Designing a minibinder against an Amycolatopsis ester cyclase

This site on an ester cyclase from Amycolatopsis mixes nonpolar side chains, which gain from being buried, with charged ones, which need water or a polar partner. A binder has to cover the first kind without stranding the second. All structures and binding outcomes here are computed, not measured.

Target sequence: MPTTRETVERFYAELFNGRRFDLIDELLTPDAVNHGPTDEPAREAVAGADRIVHESFSDAVLHVDDILVDGDKAAVRWTMTGTHDGDFLGTPATGKAIRMGATVVFGLRDGRIAELWPQLDFHGLIRQVTGA

Starting binder, 66 residues: SRVRELLEELAQEGGFLASLFQAIIEYILEEIGPEDEELAERQAERAVELYHEYRREFREFVRERQ

Folding the sequences together gives this model.
């Protein structure tokens, strides 16, 4: 059984940064939930985020800054860096360097991610790619 | 229009994908629109097309792995 820290570390290092989307079945429960204003399937949210990030910022790297673990819960603070070298949701590439911070709380079940509570600064990211 | 209809839909959904697209479309209309209405409409419509494409693909991705 992987530890909470091991699962979360692999989620960022291997699934996102390593482009290993096949790991979704290993790292997330089938019923994993992403908690926003309404609940939604985490597998869909993760797949979407990963696709969009790498199409828009082909050199994107998600730097895990902190991992705090208590039992089957983890809080992760990360910083993503990259270059706006592709289309971002209709906005043509600008060549600008980007940086986006986030904090995500994870809940695990049986060594796999079952819940996420992300707080992402995507408005900050939008301002960087659109010229602010 | 398709853009206005999508914004109303996105405001009610509240998920990650919906929230991201709502934010970028609102920015396009508010910041680009006053300077170049035609460009803003084209970019917003492109965003709408991308939203539907991504949502369809990601739902299929999840379904295939269950």
């Amino acid at each position: 059984m992987p530890t909470t820290r091991e699962t979360v570390e692999r989620f960022y290092a291997e699934l996102f940064n390593g482009r290993r989307f096949d790991l979704i079945d290993e790292l997330l429960t089938p019923d994993a939930v992403n908690h926003g204003p309404t609940d939604e399937p985490a597998r869909e949210a993760v797949a979407g985020a990963d696709r969009i990030v790498h199409e828009s910022f082909s050199d994107a790297v998600l730097h895990v800054d902190d991992i705090l673990v208590d039992g089957d819960k983890a809080a992760v603070r990360w910083t993503m860096t990259g270059t706006h070298d592709g289309d971002f949701l209709g906005t043509p590439a600008t060549g600008k360097a980007i940086r986006m911070g986030a904090t995500v709380v994870f809940g695990l079940r049986d060594g796999r991610i079952a819940e996420l509570w992300p707080q992402l600064d995507f408005h900050g990211l939008i301002r960087q790619v659109t010229g602010a | 229009s398709r853009v206005r209809e999508l914004l109303e839909e996105l405001a009610q959904e509240g998920g990650f994908l919906a929230s991201l697209f709502q934010a970028i479309i609102e920015y396009i209309l508010e910041e680009i629109g006053p300077e170049d209405e035609e460009l803003a409409e084209r970019q917003a419509e492109r965003a709408v097309e991308l939203y539907h494409e991504y949502r369809r693909e990601f739902r299929e991705f999840v379904r295939e792995r269950q």

Target residues are always labelled as such; all others are the binder's. On binder helix 2, Phe16 makes a backbone hydrogen bond to target Glu40, while Leu20, Phe21 and Ile24 gather around target Leu89. On helix 3, Glu57 and Arg65 form salt bridges with target Arg51 and Asp25, respectively. Each step edits the reference, the best design so far, and is compared with it. Edits carry forward only when a variant becomes the reference.

Step 1 combines p.Gly14Leu, p.Gln43Arg and p.Arg65Tyr, and predicted affinity decreases sharply. No reliable bound structure emerges. Tyrosine cannot replace the salt bridge to target Asp25, and leucine may strain the loop at position 14, but neither cause is isolated.

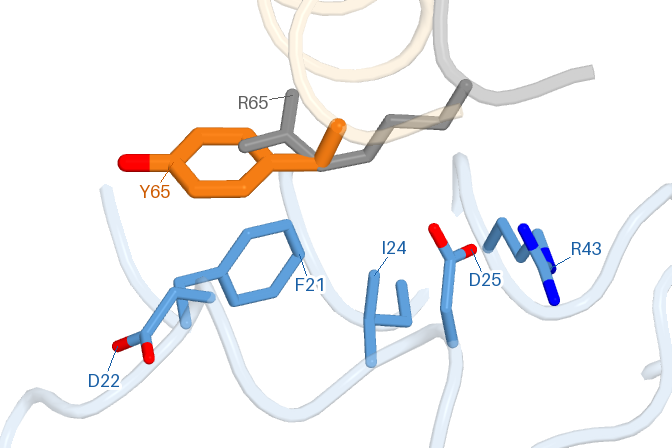
Close-up of p.Arg65Tyr, with the old side chain gray, the new one orange, and target residues including Asp22 and Asp25 blue. Dashes in these pictures mark polar contacts in a single prediction; the description keeps to bonds found in a majority of the models.

Step 2, p.Tyr54Asp with p.Glu57Tyr, is expected to reduce affinity. The variant's placement is uncertain. It gives up the charge that pairs with target Arg51 and puts an acid where Tyr54 hydrogen-bonds to target Glu55, possibly causing repulsion.

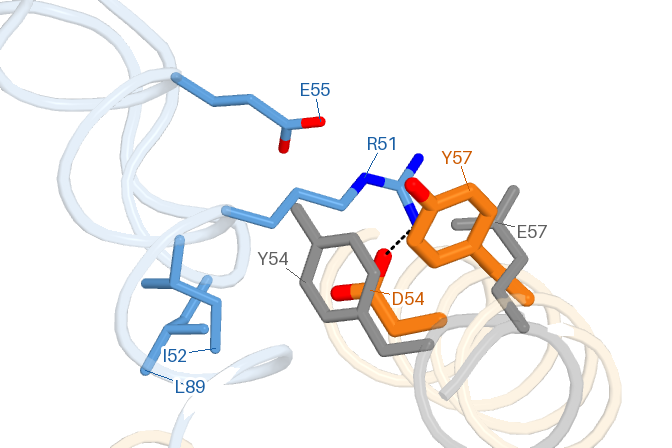
The edits p.Tyr54Asp and p.Glu57Tyr beside target Arg51, Ile52 and Glu55.

Step 3 makes p.Ala23Phe, p.Ala47Trp and p.Val62His, a set strongly disfavored by the calculation. Ala23 grazes target His123 and Ile126, Ala47 grazes target Leu89, and Val62 rests on target Glu44. Bulky rings may crowd these places, though there is no dependable complex to inspect.

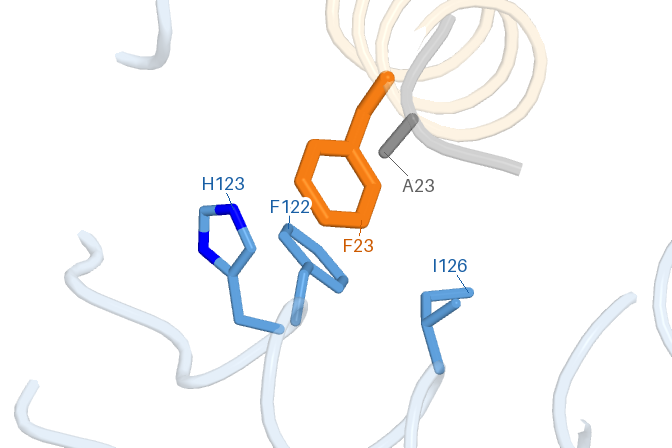
The edit p.Ala23Phe with target Phe122, His123 and Ile126.

In step 4, with p.Phe16Arg, p.Phe21Trp and p.Arg55Tyr, predicted binding is greatly reduced. The binding mode is unresolved. Arginine brings charge where Phe16 meets nonpolar target Ala49, and tryptophan adds bulk beside target Leu89; either could be costly.

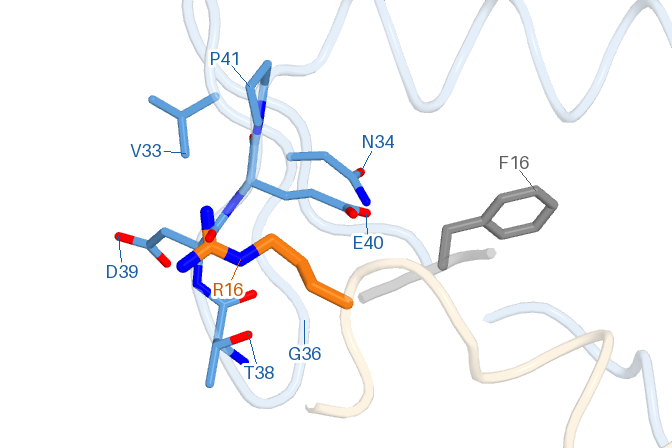
The edit p.Phe16Arg, laid onto the earlier design's pose, near target Thr38, Asp39 and Glu40.

Step 5 pairs p.Ala23Gln with p.Ile24Phe, and predicted affinity increases greatly. Gln23 lies against target Phe122, which alanine did not reach. Phe24 keeps isoleucine's contacts with target Leu89 and Ile126 and adds target Thr130. Both larger side chains plausibly fill spare room, although their shares cannot be separated. This variant becomes the reference.

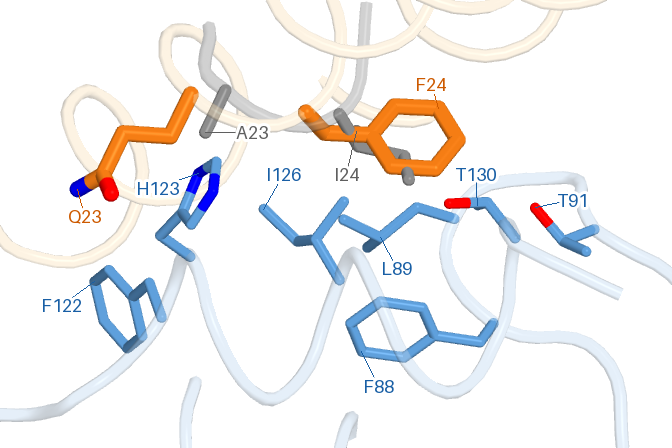
The edits p.Ile24Phe and p.Ala23Gln among target Leu89, Phe122, Ile126 and Thr130.

Step 6, p.Gln23Tyr with p.Phe61Ile, is disfavored by the calculation. Tyr23 adds contact with target His123. However, Phe61 covers target Phe21, Ile24 and Ala47, whereas Ile61 only brushes that alanine. The lost nonpolar cover may outweigh the gain.

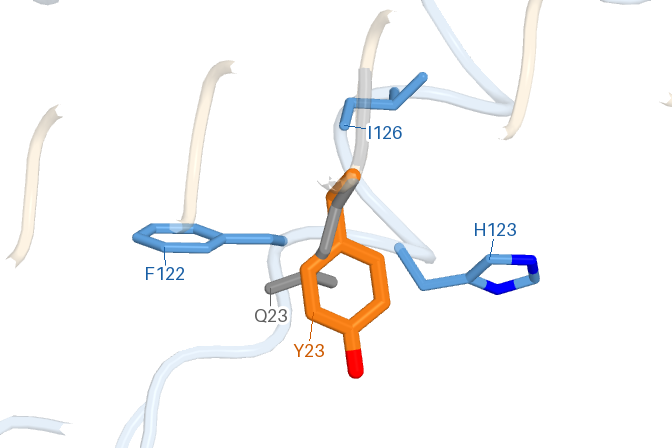
The edit p.Gln23Tyr beside target Phe122, His123 and Ile126.

Step 7 introduces p.Gln22Gly, p.Glu35Leu and p.Phe58Val, and predicted binding is improved. Positions 22 and 35 have no lasting target contact. Val58 retains target Glu44 and Ala47 but releases target Gly48 and Arg51. Elsewhere, Leu17 gains target Gly48 and Ile52, Arg65 hydrogen-bonds to the backbone of target Asp22, and Arg46 loosens from target Gly90. A smaller residue at 58 may let the helices settle differently. All three edits enter the reference.

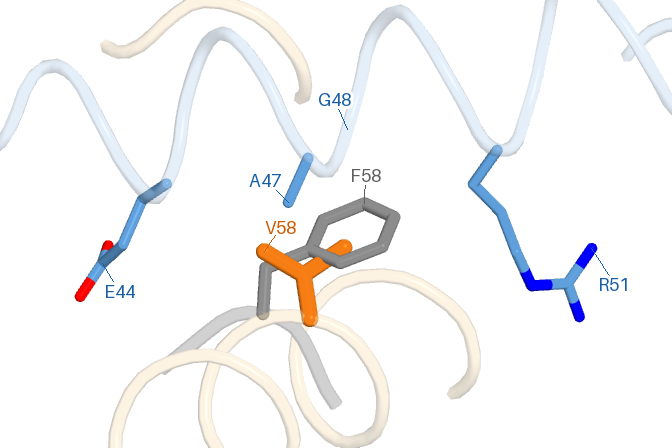
The edit p.Phe58Val with target Glu44, Ala47, Gly48 and Arg51.

Step 8, p.Ser19Asn with p.Tyr54Ala, is expected to enhance affinity. Asn19 keeps target Pro37 and also reaches target Phe122. Ala54 still touches target Arg51 but gives up target Ile52 and the hydrogen bond to target Glu55. Val58 gains target Gly48, while Arg65 loses its bond to target Asp22. Closer fit may matter more than these hydrogen bonds, which compete with water. The reference takes both edits.

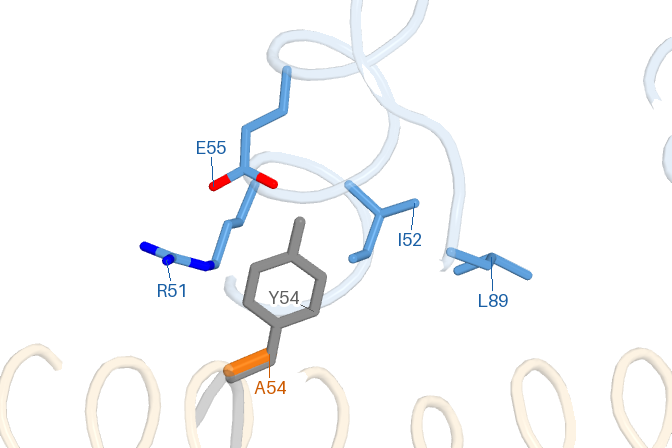
The edit p.Tyr54Ala near target Arg51, Ile52 and Glu55.

With p.Phe21Met and p.Leu50Tyr in step 9, predicted affinity decreases steeply. Both positions stay against target Leu89, and Tyr50 adds a hydrogen bond to target Glu55. Yet Met21 misses target Ile52 and Leu17 leaves target Gly48, suggesting a loss of packing that the new bond cannot repay.

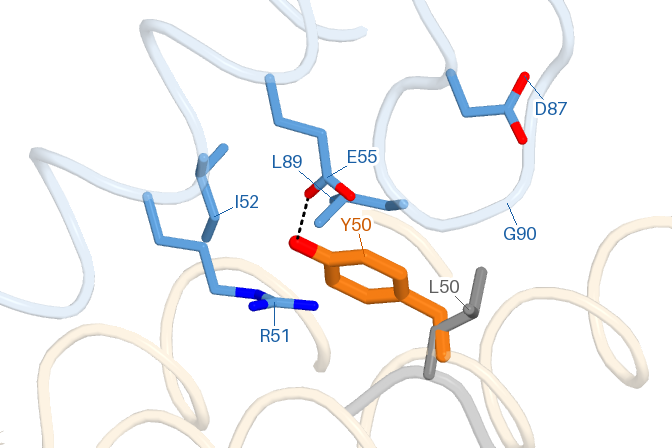
The edit p.Leu50Tyr with target Ile52, Glu55 and Leu89.

Step 10 makes p.Glu8Asp, p.Phe21Tyr and p.Gln43Met, leaving predicted binding essentially unchanged. Tyr21 spans target Ile52 and Leu89 as phenylalanine does, and positions 8 and 43 lie off the interface. Tyr27 loses its packing against target Thr130 without evident cost. The reference stays.

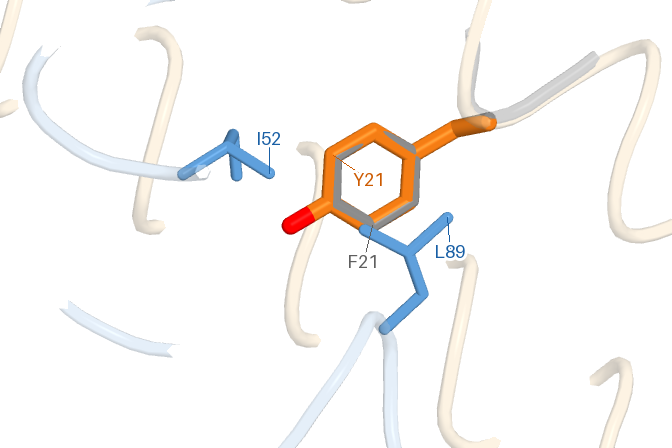
The edit p.Phe21Tyr beside target Ile52 and Leu89.

Step 11, comprising p.Glu5Arg, p.Gln12Glu and p.Arg46Lys, is neither favored nor disfavored by the calculation. The helix 1 positions do not engage the target, and lysine gives up only a glancing contact with target Gly90.

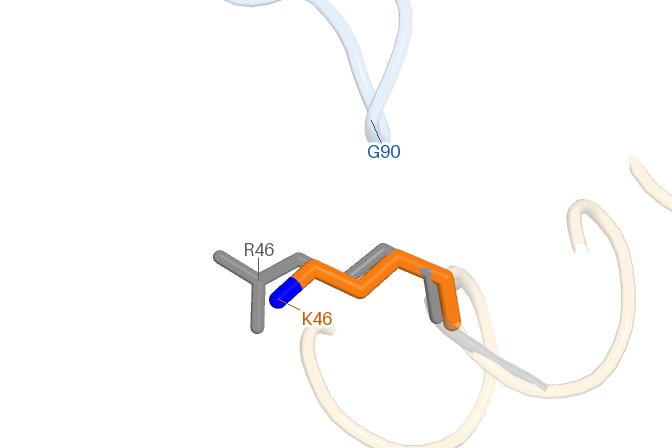
The edit p.Arg46Lys near target Gly90.

After p.Leu7Ala and p.Ile25Leu in step 12, predicted affinity is about the same. Neither position holds a target contact before or after, which probably explains the tolerance.

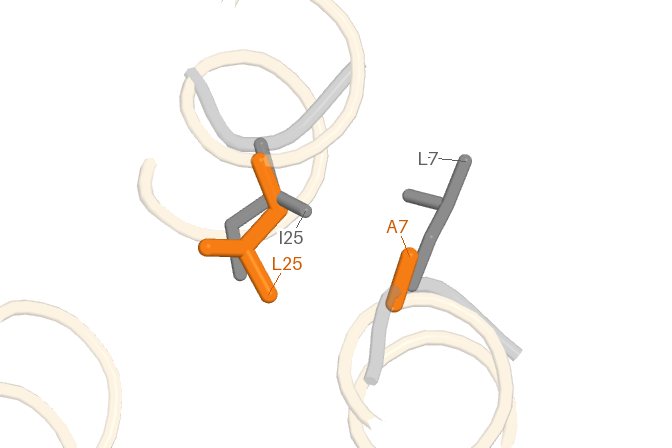
The edits p.Leu7Ala and p.Ile25Leu, with no target residue close enough to draw.

Step 13 joins p.Ala11His to p.Phe21Tyr, with no appreciable change in predicted binding. Position 11 stays clear of the target, and the ring at 21 again bridges target Ile52 and Leu89.

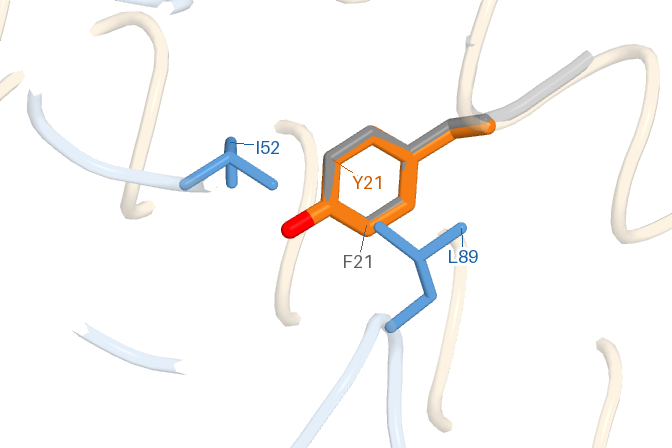
Target Ile52 and Leu89 around p.Phe21Tyr.

Step 14, p.Phe21Tyr with p.Arg46Lys, is expected to leave affinity much as it is. The ring keeps its partners, and Lys46 again falls short of target Gly90. The added hydroxyl appears tolerated but unrewarded.

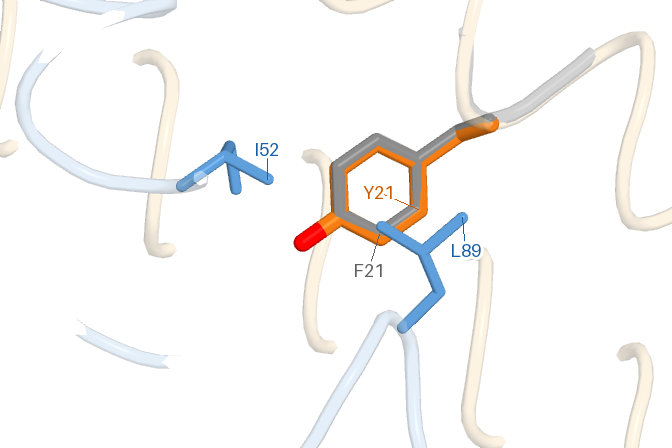
Close-up of p.Phe21Tyr with target Ile52 and Leu89.

Step 15 brings p.Gly15Leu, p.Ala47Lys and p.Val62Ala, and predicted binding is severely reduced. Leu15 meets target Glu40, and Lys47 hydrogen-bonds to the backbone of target Leu89. However, Ala62 scarcely reaches valine's partners, target Arg43 and Glu44, and Phe16 loses target Gly48, Ala49 and Phe122. Replacing the neighboring loop glycine may unseat that ring.

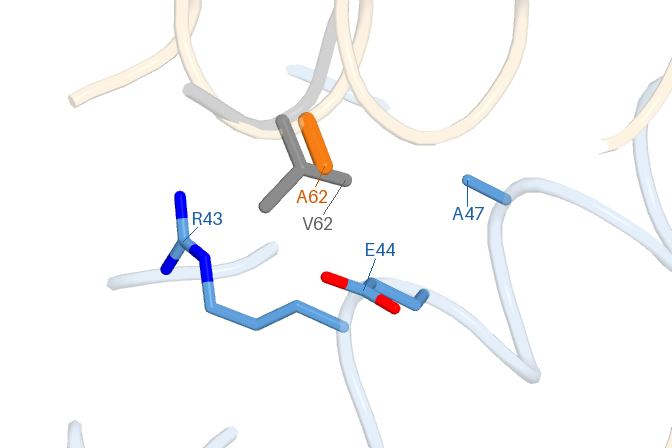
The edit p.Val62Ala beside target Arg43, Glu44 and Ala47.

In step 16, p.Ala11His and p.Glu53Lys leave predicted affinity roughly level. Lys53 brings positive charge near target Arg51, Arg59 gains packing on target Glu44, and Tyr27 loses packing on target Thr130. The contacts do not reveal whether these effects are small or cancel out.

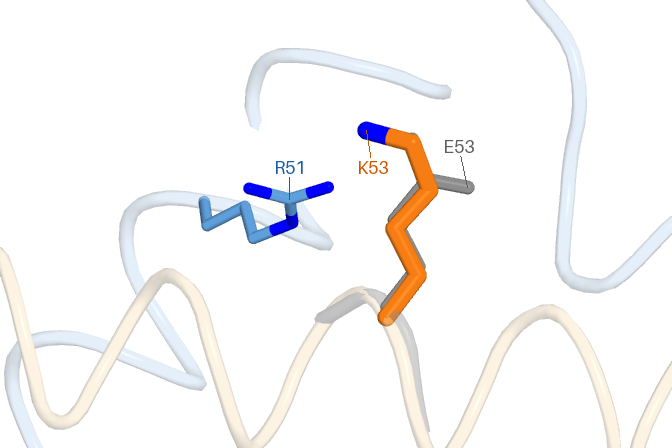
The edit p.Glu53Lys near target Arg51.

Step 17 combines p.Phe16Asn, p.Leu17Tyr and p.Leu20Phe and is expected to reduce affinity greatly. Asn16 preserves the backbone bond to target Glu40 but loses the ring's contacts with target Ala45, Gly48, Ala49, Leu120 and Phe122. Tyr17 keeps leucine's partners, while position 20 loses target Leu89 and Phe21 loses target Ile52. Emptying the nonpolar pocket around position 16 is a likely contributor.

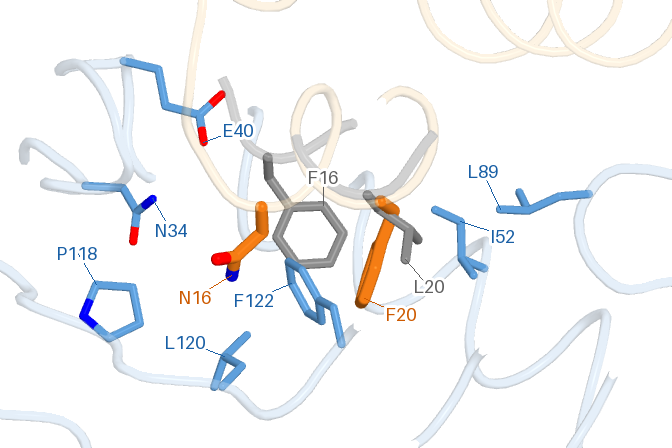
The edits p.Phe16Asn and p.Leu20Phe among target Glu40, Ile52, Leu89, Leu120 and Phe122.

Step 18 makes p.Phe21Ile and p.Arg65Met, and predicted affinity decreases. Met65 trades a hydrogen bond to the backbone of target Phe21 for packing against target Phe21 and Ile24. The binder's Ile21 misses target Ile52, as methionine did, suggesting that a ring spans this gap better.

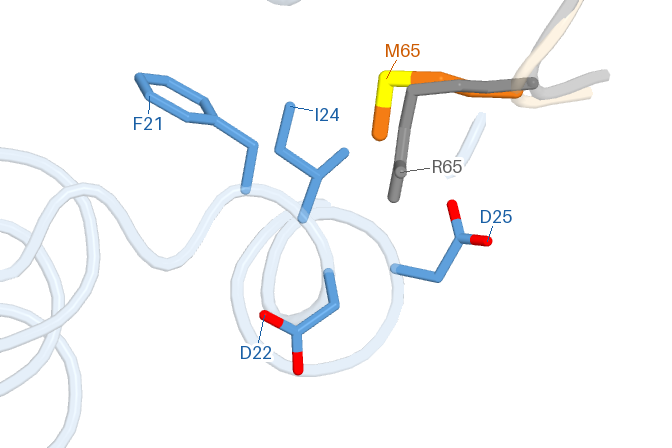
The edit p.Arg65Met with target Phe21, Asp22, Ile24 and Asp25.

Step 19, p.Gly15Arg with p.Phe24Tyr, is heavily disfavored by the calculation. Arg15 gains a salt bridge to target Glu44, and Tyr24 keeps its packing while hydrogen-bonding to target Thr91. Meanwhile, Phe16 loses target Leu120 and Asn19 loses target Phe122. Replacing Gly15 may again displace the start of helix 2, though the new hydroxyl could also carry a cost.

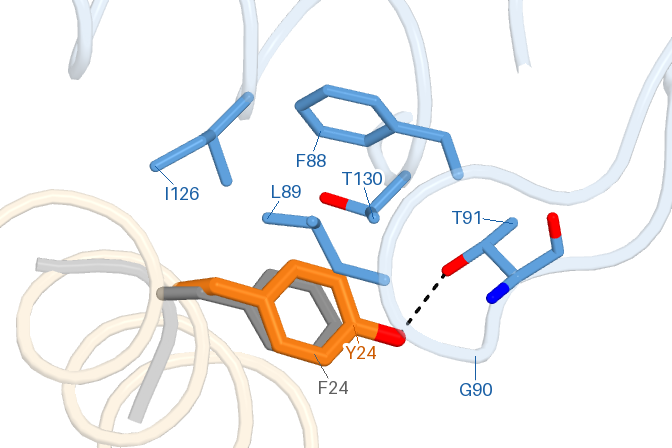
The edit p.Phe24Tyr among target Leu89, Thr91, Ile126 and Thr130.

The best design overall is the reference from step 8, with far better predicted binding than the start and a confidently modelled interface. It carries p.Ser19Asn, p.Gln22Gly, p.Ala23Gln, p.Ile24Phe, p.Glu35Leu, p.Tyr54Ala and p.Phe58Val.

Final sequence: SRVRELLEELAQEGGFLANLFGQFIEYILEEIGPLDEELAERQAERAVELYHEARREVREFVRERQ

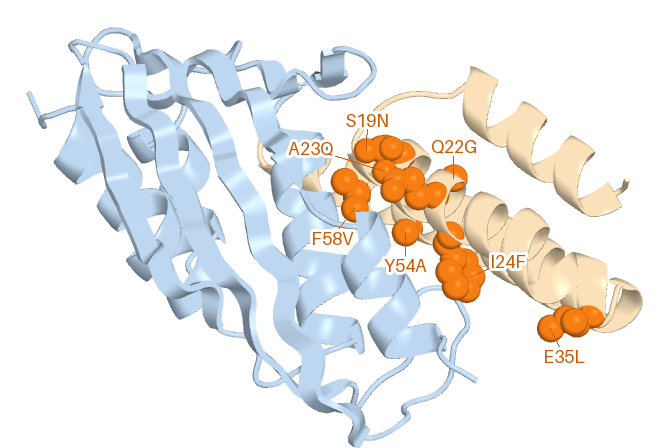
The final complex, with the target pale blue, the binder pale orange, and side chains that differ from the start as orange spheres.

The predictions favor a largely nonpolar helix 2 as the core of the interface, although edits came in groups and each preference is an inference. They favor Phe16 in the pocket by target Ala49 and Leu120, leucines at 17 and 20, phenylalanine or tyrosine at 21 across target Ile52 and Leu89, and Phe24 with Tyr27 over target Ile126 and Thr130. The amides Asn19 and Gln23 suit the edge of target Phe122. On helix 3, they favor small residues at 47, 54 and 58, nonpolar cover from Phe61 and Val62, Glu57 opposite target Arg51, and keeping Leu50 and Arg65.

The predictions disfavor variants that put bulky residues in place of the loop glycines, make position 16 polar, or remove the ring at 21 or 61. Extra hydrogen bonds and salt bridges are not expected to make up for disturbed packing along helix 2.